# Designing a minibinder against a sporulation-control protein

The target is a sporulation-control protein from Actinomycetes, or possibly one domain of it. Its binding site combines a largely hydrophobic N-terminal helix with strands and a loop rich in charged residues.

Target sequence: MVFKRLLGALGVGGPTVDTVLSTPTVYPGGTVHGQVNLVGGDRDAEINGITLCLVARVEVEYEDGEAHRTQEFAPLRVSGPLRLAAGERRAVPFALPVPWEAPLTVVDGHHLSGMALGVRTDVDIAGQLDRGDTDPLAVQPLPVQQRVLEALSALGFHFHRADLEAGHIRGTGQTLPFYQEIEYKAAPQFAHRCNEVELSFVTDPYRVEVVLEFDKRGMFHSGDSVRTFVLDHGAGQHDLSGTVDGWVRGVLGH

Starting binder, 92 residues: GKMRIEVDEDTFKIVFEFDDEDEVEDVLEDEEFQEAIEEIAKRFKNKDLYFLFDTKEGNKLIFTFKLKNPKLKKFLKRIAEILKELIEEILE

Co-folded model of the target and the binder:
Amino acid sequence: MVFKRLLGALGVGGPTVDTVLSTPTVYPGGTVHGQVNLVGGDRDAEINGITLCLVARVEVEYEDGEAHRTQEFAPLRVSGPLRLAAGERRAVPFALPVPWEAPLTVVDGHHLSGMALGVRTDVDIAGQLDRGDTDPLAVQPLPVQQRVLEALSALGFHFHRADLEAGHIRGTGQTLPFYQEIEYKAAPQFAHRCNEVELSFVTDPYRVEVVLEFDKRGMFHSGDSVRTFVLDHGAGQHDLSGTVDGWVRGVLGH
Amino acid sequence: GKMRIEVDEDTFKIVFEFDDEDEVEDVLEDEEFQEAIEEIAKRFKNKDLYFLFDTKEGNKLIFTFKLKNPKLKKFLKRIAEILKELIEEILE
Repeated sequence: MVFKRLLGALGVGGPTVDTVLSTPTVYPGGTVHGQVNLVGGDRDAEINGITLCLVARVEVEYEDGEAHRTQEFAPLRVSGPLRLAAGERRAVPFALPVPWEAPLTVVDGHHLSGMALGVRTDVDIAGQLDRGDTDPLAVQPLPVQQRVLEALSALGFHFHRADLEAGHIRGTGQTLPFYQEIEYKAAPQFAHRCNEVELSFVTDPYRVEVVLEFDKRGMFHSGDSVRTFVLDHGAGQHDLSGTVDGWVRGVLGH
Repeated sequence: GKMRIEVDEDTFKIVFEFDDEDEVEDVLEDEEFQEAIEEIAKRFKNKDLYFLFDTKEGNKLIFTFKLKNPKLKKFLKRIAEILKELIEEILE
């Protein structure tokens, strides 16, 4: 009897949860559509609520090094209290807004190594451990972001890695407690001036802030190597190779 | 035996202390107890949440959980009471 009560508290014989994304690939500022499918277990259950959020792996710097943590963001309550009968099937539809600042996970059909983003579901069930589900989410570049990425590649910069950093980029409109860095090795014609460039996007409904940070060669190294450029979303309709070349040369003194 | 709960910033420990090692052996050999440990481990399998089961000094059983959410504290206290009852039932 006690053993069965322990199993019940752990959720054995309780409801099952399966979240299905009908839009598993989205743009920043878009919407993830889907539903939370509930199937009642062998007894009636009282569900106090259902919450979704986005989850990402974020690097956090400490005095002694670096570590990763799971960062939850963009929470949405998709259901209040409901009673789920034994064996009952119920679908709870949702529309989860994707922040404009959401990190990119896929470019040109290729997953960015080191990037993981998901939709986490939490079903709060009275008298037992919450039931959860996590579903992969792909975020692809907005047209303007895509054109900037293409411009760097066309100039000969080589993609190296991407990751998420805890913190705030000074002087930007960033609202999330983390930002994405997309790292490139310097193009050959610039290699004598810098080793690497790090790209971040800080996007909102009206514009994209394109942040470039250069790791300059030589004995001088300062925060003055960081420049922010602003594009409206409509710039994505045009080739940006000339524009980005001008940015890089202006920063590196060419 | 005795049960105590030790809580710090990011961990929740349930410590069961027994009068002798034979009692610990009886609990560890119980099939329902073994299944309970497995079910707890399944439910707490997450990189931000972990469960560690350990024996110390031959007369203690220790359950260690990483706290992610204050709501887990109340839930884990309930789990501790149920585990205490299960252990008492096994040793009767």

All structures and binding outcomes here are computer predictions rather than measurements. Each trial changes the baseline, meaning the best binder so far. At the start, the binder meets the target mainly through its second and third helices.

## The target's N-terminal helix and nearby loop

Problem 1. How does the binder fare with glutamate 32 to lysine and arginine 78 to valine?

Solution. It is predicted to fare worse, so the baseline stays. Binder Glu32 lies against target Phe3, and binder Arg78 hydrogen-bonds to the backbone of target Gly127. Valine's side chain cannot make that bond, but the variant has no reliable placement, and either change could be responsible.

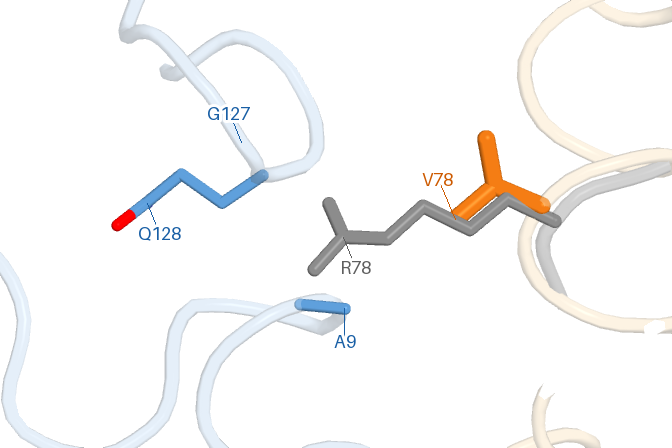
Arginine 78 to valine, with the old side chain gray, the new one orange and target Ala9, Gly127 and Gln128 blue. Here and below, any dashes link polar atoms that lie close in one sampled model; the text follows the consensus of the predictions, so the two can differ.

Problem 2. After glutamate 32 to glutamine and glutamate 35 to arginine, is the target bound more or less avidly?

Solution. Apparently neither; predicted binding is similar, and the baseline stays. Both positions still touch target Phe3, though binder Leu86 loses it. Their charge seems to matter little here.

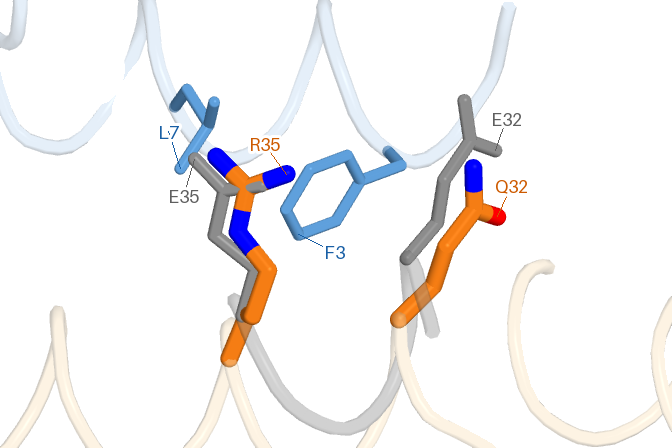
Glutamate 32 to glutamine and glutamate 35 to arginine, beside target Phe3 and Leu7.

Problem 3. Does phenylalanine 75 to lysine reduce affinity?

Solution. No, it greatly raises predicted affinity and enters the baseline. The phenylalanine rests against target Ala9, Gln128 and Leu129. Lysine keeps the latter two contacts, adding salt bridges to target Asp124 and Asp130 and hydrogen bonds to the target backbone at Ile125 and Gln128. Its positive tip probably suits this cluster of oxygens as an aromatic ring cannot. Nearby, binder Ile79 shifts from target Leu6 to Leu10 and Leu129.

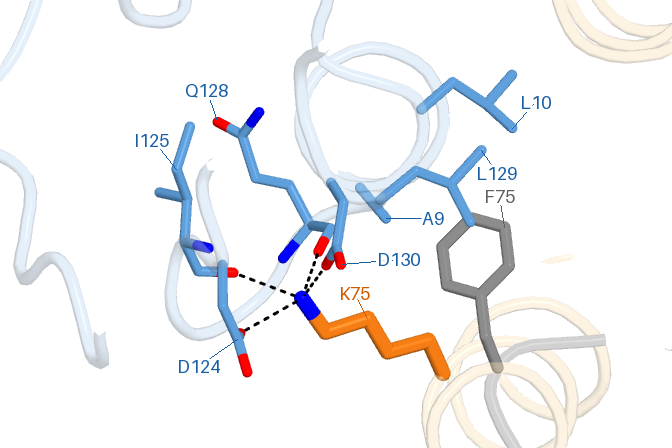
Phenylalanine 75 to lysine, with target Asp124, Ile125, Gln128 and Asp130.

Problem 4. Which way does affinity move with glutamate 35 to lysine and isoleucine 79 to tyrosine?

Solution. Sharply downward in the prediction, so neither is kept. Binder Glu35 touches target Phe3, while binder Ile79 fits against target Leu10 and Leu129. The variant cannot be placed reliably. Tyrosine may crowd the leucines, though its effect is not isolated.

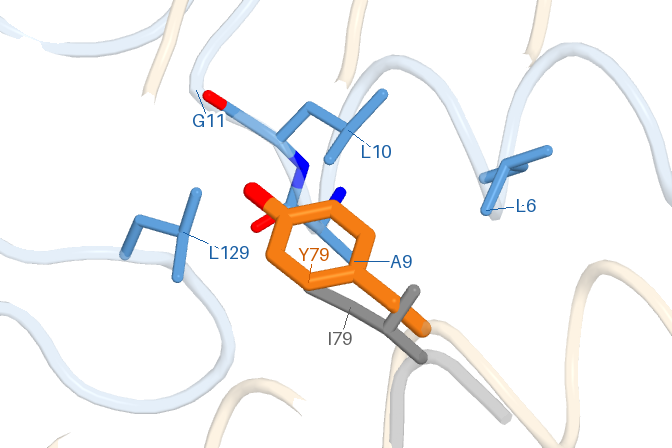
Isoleucine 79 to tyrosine, laid onto the earlier pose near target Leu10 and Leu129.

## The edges of the site

Problem 5. Will the target be bound less tightly after aspartate 48 to asparagine?

Solution. No, about equally tightly by prediction, and the baseline stays. In this binder loop, aspartate has no steady partner and asparagine only grazes target Thr70, so removing the charge seems to alter little.

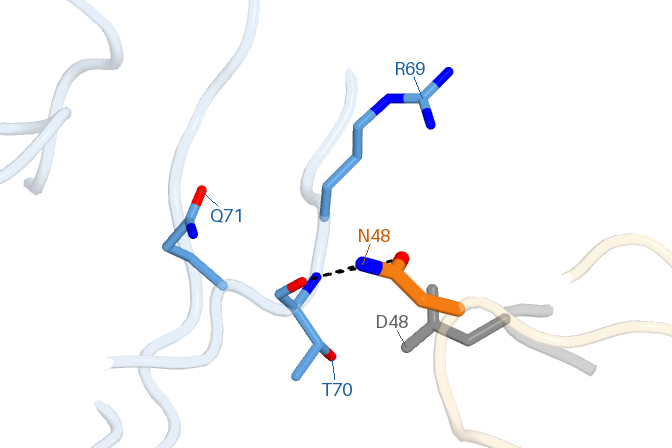
Aspartate 48 to asparagine, near target Arg69, Thr70 and Gln71.

Problem 6. Is glutamate 32 to aspartate with glutamate 35 to arginine worth synthesizing for tighter binding?

Solution. Probably not; computed binding looks unchanged, and neither is kept. Both positions contact target Phe3 before and after, again suggesting tolerance of different polar side chains.

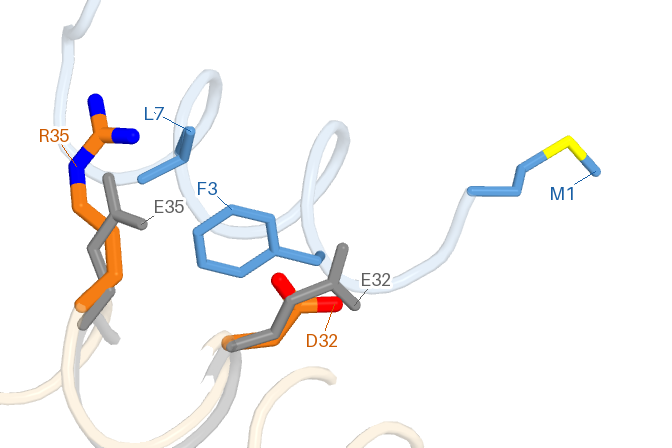
Glutamate 32 to aspartate and glutamate 35 to arginine, beside target Met1, Phe3 and Leu7.

## The acidic patch and neighbouring leucines

Problem 7. How does the binder fare with lysine 47 to leucine and lysine 71 to arginine?

Solution. It is predicted to fare better, and both join the baseline. Binder Lys47 only brushes target His68, whereas leucine lies against target Leu129, Asp130 and Arg131. Binder Arg71 retains the lysine's salt bridges to target Asp122, Asp124 and Asp130 and adds packing against Asp124. The extra packing may explain the gain, but neither change can be credited alone.

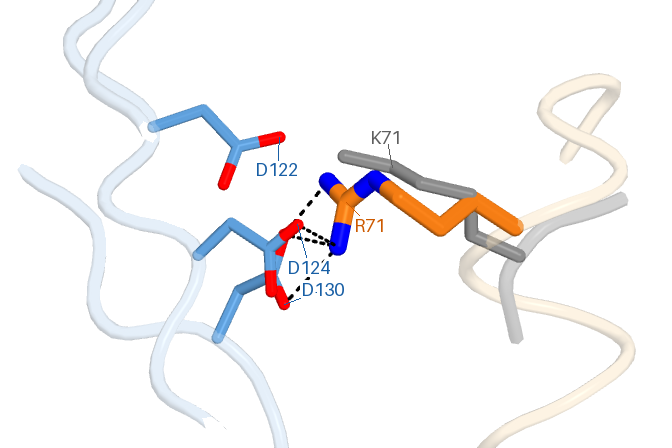
Lysine 71 to arginine, with target Asp122, Asp124 and Asp130.

Problem 8. After arginine 71 to glycine, is the target bound more or less avidly?

Solution. Apparently neither; modelled binding holds, and arginine stays. Glycine gives up the salt bridges to the target's aspartates, while binder Lys68 gains one to target Glu72 but nears the like charge of target Arg120. The contacts do not readily explain the tie, a reminder that visible salt bridges can be dispensable.

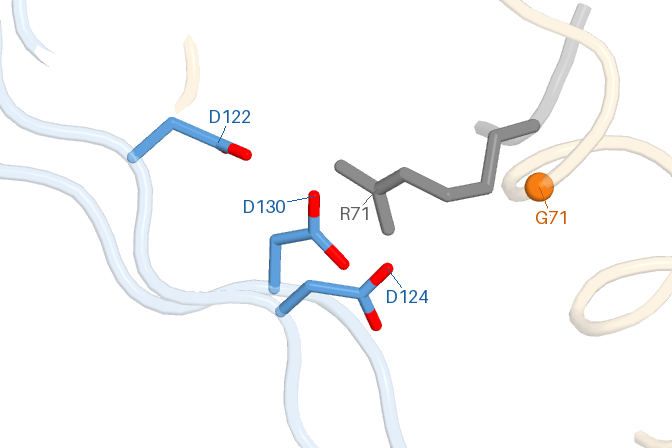
Arginine 71 to glycine, with target Asp122, Asp124 and Asp130.

Problem 9. Does phenylalanine 44 to leucine with isoleucine 79 to methionine reduce affinity?

Solution. Yes, predicted affinity falls steeply, and both are discarded. Binder Phe44 and Ile79 both meet target Leu129 in the baseline, but the variant finds no convincing position. Since both replacements are hydrophobic, shape probably matters at one or both sites.

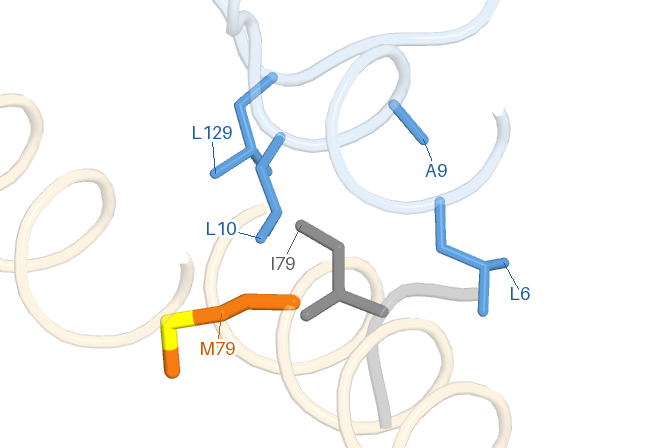
Isoleucine 79 to methionine, near target Leu6, Ala9, Leu10 and Leu129.

Problem 10. Which way does affinity move with lysine 75 to asparagine?

Solution. Far downward by prediction, so lysine stays. No dependable complex emerges. Shorter and uncharged, asparagine cannot form the salt bridges to target Asp124 and Asp130, and it may not reach the backbone of target Ile125 and Gln128.

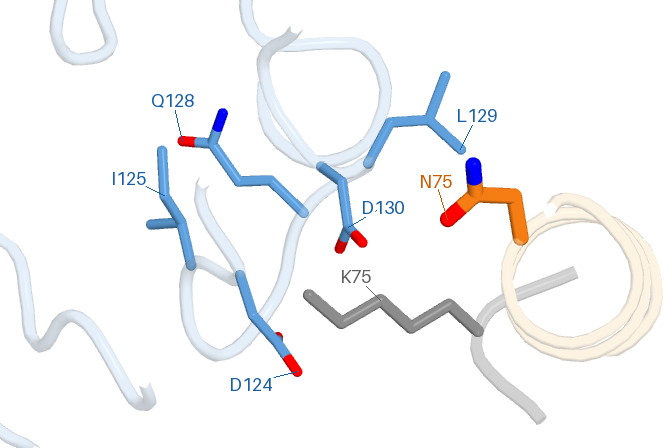
Lysine 75 to asparagine, with target Asp124, Ile125, Gln128 and Asp130.

Problem 11. Will the target be bound less tightly after glutamate 32 to phenylalanine and lysine 75 to leucine?

Solution. Yes, weaker binding is expected, and the baseline stays. Binder position 32 still touches target Phe3. Binder Leu75 rests against target Gln128 and Leu129 but lacks lysine's salt bridges and hydrogen bonds, the likelier source of the loss.

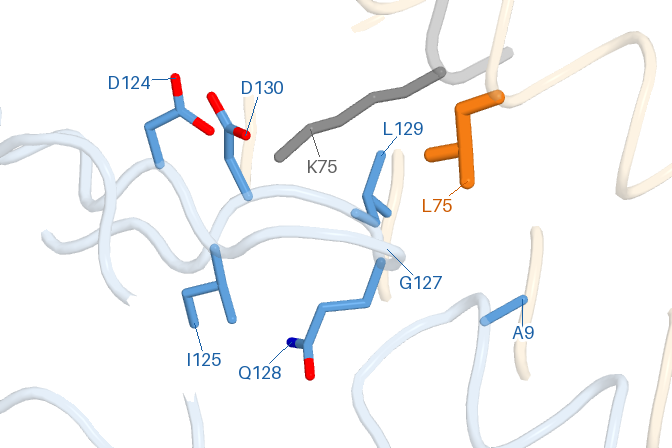
Lysine 75 to leucine, with target Asp124, Gln128, Leu129 and Asp130.

Problem 12. Is lysine 75 to histidine with isoleucine 82 to tryptophan worth synthesizing for tighter binding?

Solution. No, it is predicted to bind far worse and is dropped. Its placement is uncertain. Histidine, mostly neutral, probably cannot replace lysine between the target's aspartates, and tryptophan may be too bulky where binder Ile82 meets target Arg5 and Leu6.

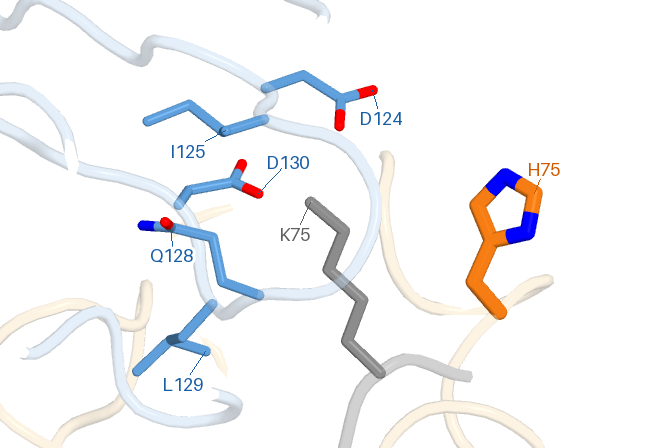
Lysine 75 to histidine, laid onto the earlier pose near target Asp124 and Asp130.

## The end of the binder's second helix

Problem 13. How does the binder fare with arginine 43 to glutamine and lysine 75 to alanine?

Solution. Worse in the prediction, so neither is kept. Binder Gln43 loses arginine's hydrogen bond to the backbone of target Leu10, but replaces a like-charge encounter with target Arg131 with a hydrogen bond. Binder Ala75 scarcely reaches target Leu129, and losing lysine's polar network probably dominates.

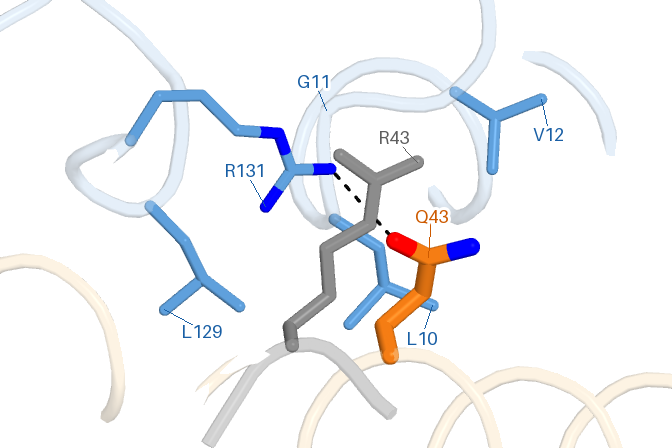
Arginine 43 to glutamine, near target Leu10, Val12 and Arg131.

Problem 14. After glutamate 35 to arginine and arginine 43 to serine, is the target bound more or less avidly?

Solution. Apparently neither; predicted binding is level, and the baseline stays. Binder position 35 still meets target Phe3. Serine keeps the hydrogen bond to target Leu10's backbone, shedding both arginine's packing against target Leu10, Gly11 and Val12 and its closeness to target Arg131. These effects may offset each other.

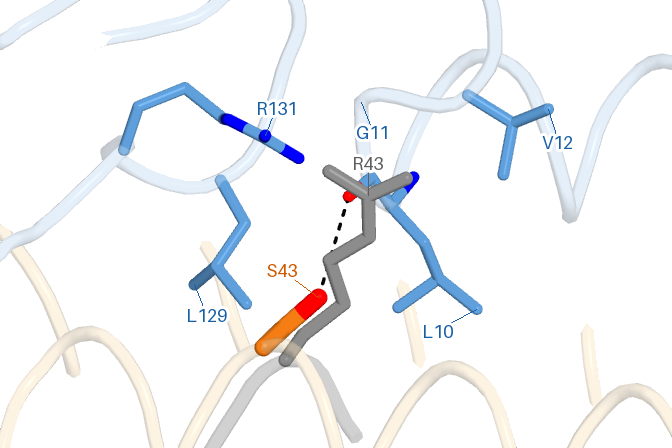
Arginine 43 to serine, near target Leu10, Gly11, Val12 and Arg131.

Problem 15. Does aspartate 48 to threonine with isoleucine 82 to leucine reduce affinity?

Solution. No, predicted affinity rises, and both enter the baseline. Binder Asp48, by now salt-bridged to target Arg120, gives way to a threonine that nestles against target Val55 and Thr134 and hydrogen-bonds to the latter. Binder Asn46 also gains backbone hydrogen bonds with target Asp133 and Thr134. Position 82 keeps its contacts with target Arg5 and Leu6. Threonine's methyl and hydroxyl plausibly suit this mixed surface, though leucine may contribute too.

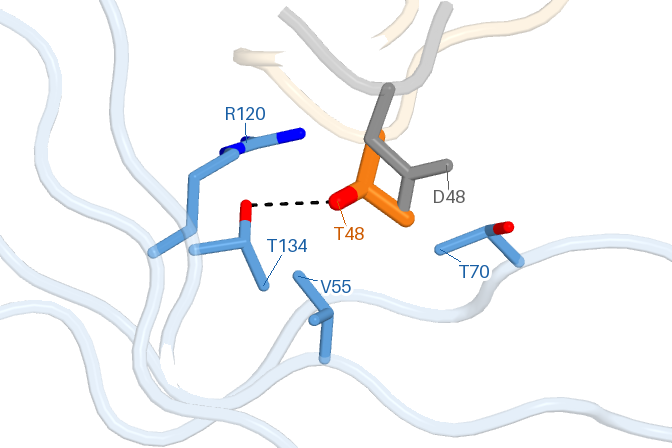
Aspartate 48 to threonine, with target Val55, Arg120 and Thr134.

## Along the binder's third helix

Problem 16. Which way does affinity move with leucine 83 to serine and glutamate 89 to serine?

Solution. Steeply downward as computed, so the baseline stays. Binder Leu83 touches target Leu6, and binder Glu89 touches target Val2. The variant has no trustworthy placement; small, polar serines may remove that packing or weaken the helix.

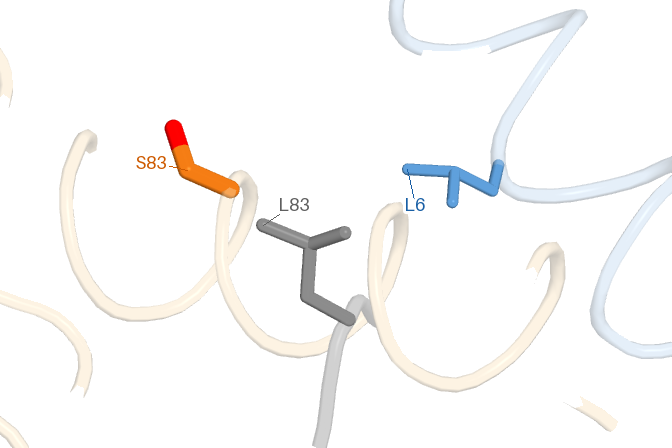
Leucine 83 to serine, laid onto the earlier pose beside target Leu6.

Problem 17. Will the target be bound less tightly after arginine 71 to asparagine and isoleucine 79 to tyrosine?

Solution. Yes, far less tightly by prediction, and neither is kept. In the baseline, binder Arg71 pairs with the target's aspartates and binder Ile79 fits against target Leu6, Ala9 and Leu10; the variant's arrangement is unresolved. Given the earlier tolerance of glycine at 71, the bulky tyrosine is the likelier cause.

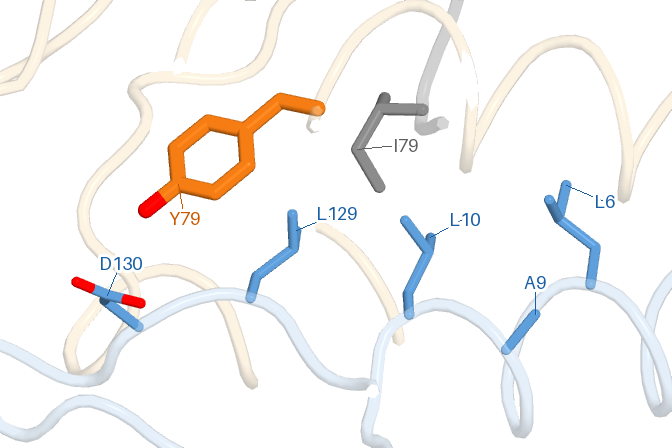
Isoleucine 79 to tyrosine, near target Leu6, Ala9, Leu10 and Leu129.

## The whole interface

The best design comes from trial 15 and is predicted to bind far better than the start, with a confidently modelled interface. It carries lysine 47 to leucine, aspartate 48 to threonine, lysine 71 to arginine, phenylalanine 75 to lysine and isoleucine 82 to leucine.

Final sequence: GKMRIEVDEDTFKIVFEFDDEDEVEDVLEDEEFQEAIEEIAKRFKNLTLYFLFDTKEGNKLIFTFKLKNPRLKKKLKRIAELLKELIEEILE

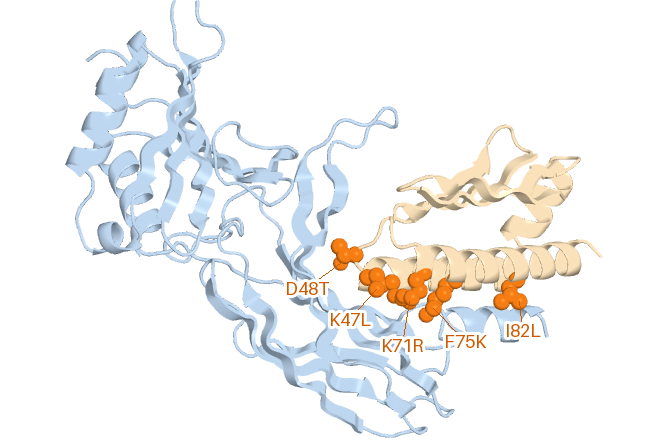
The final complex, with the target pale blue, the binder pale orange and the changed side chains as orange spheres.

Above all, the predictions favor lysine at binder position 75, where a long, positive side chain reaches target Asp124, Asp130 and the nearby backbone. Phenylalanine and asparagine do far worse there, and variants containing leucine, histidine or alanine also lose ground.

They also favor well-fitted hydrophobic side chains against the target's N-terminal helix and Leu129: binder Phe44, Ile79, Leu82 and Leu83. Beside the target's strands, they favor binder Leu47 and Thr48. These preferences all rest on paired changes. Binder positions 35, 43 and 71 appear more forgiving, and position 32 accepts glutamine or aspartate.

For this target, the predictions argue against giving up binder Lys75, placing large aromatics at 79 or 82, reshaping 44 and 79 together, or trimming 83 and 89 to serine.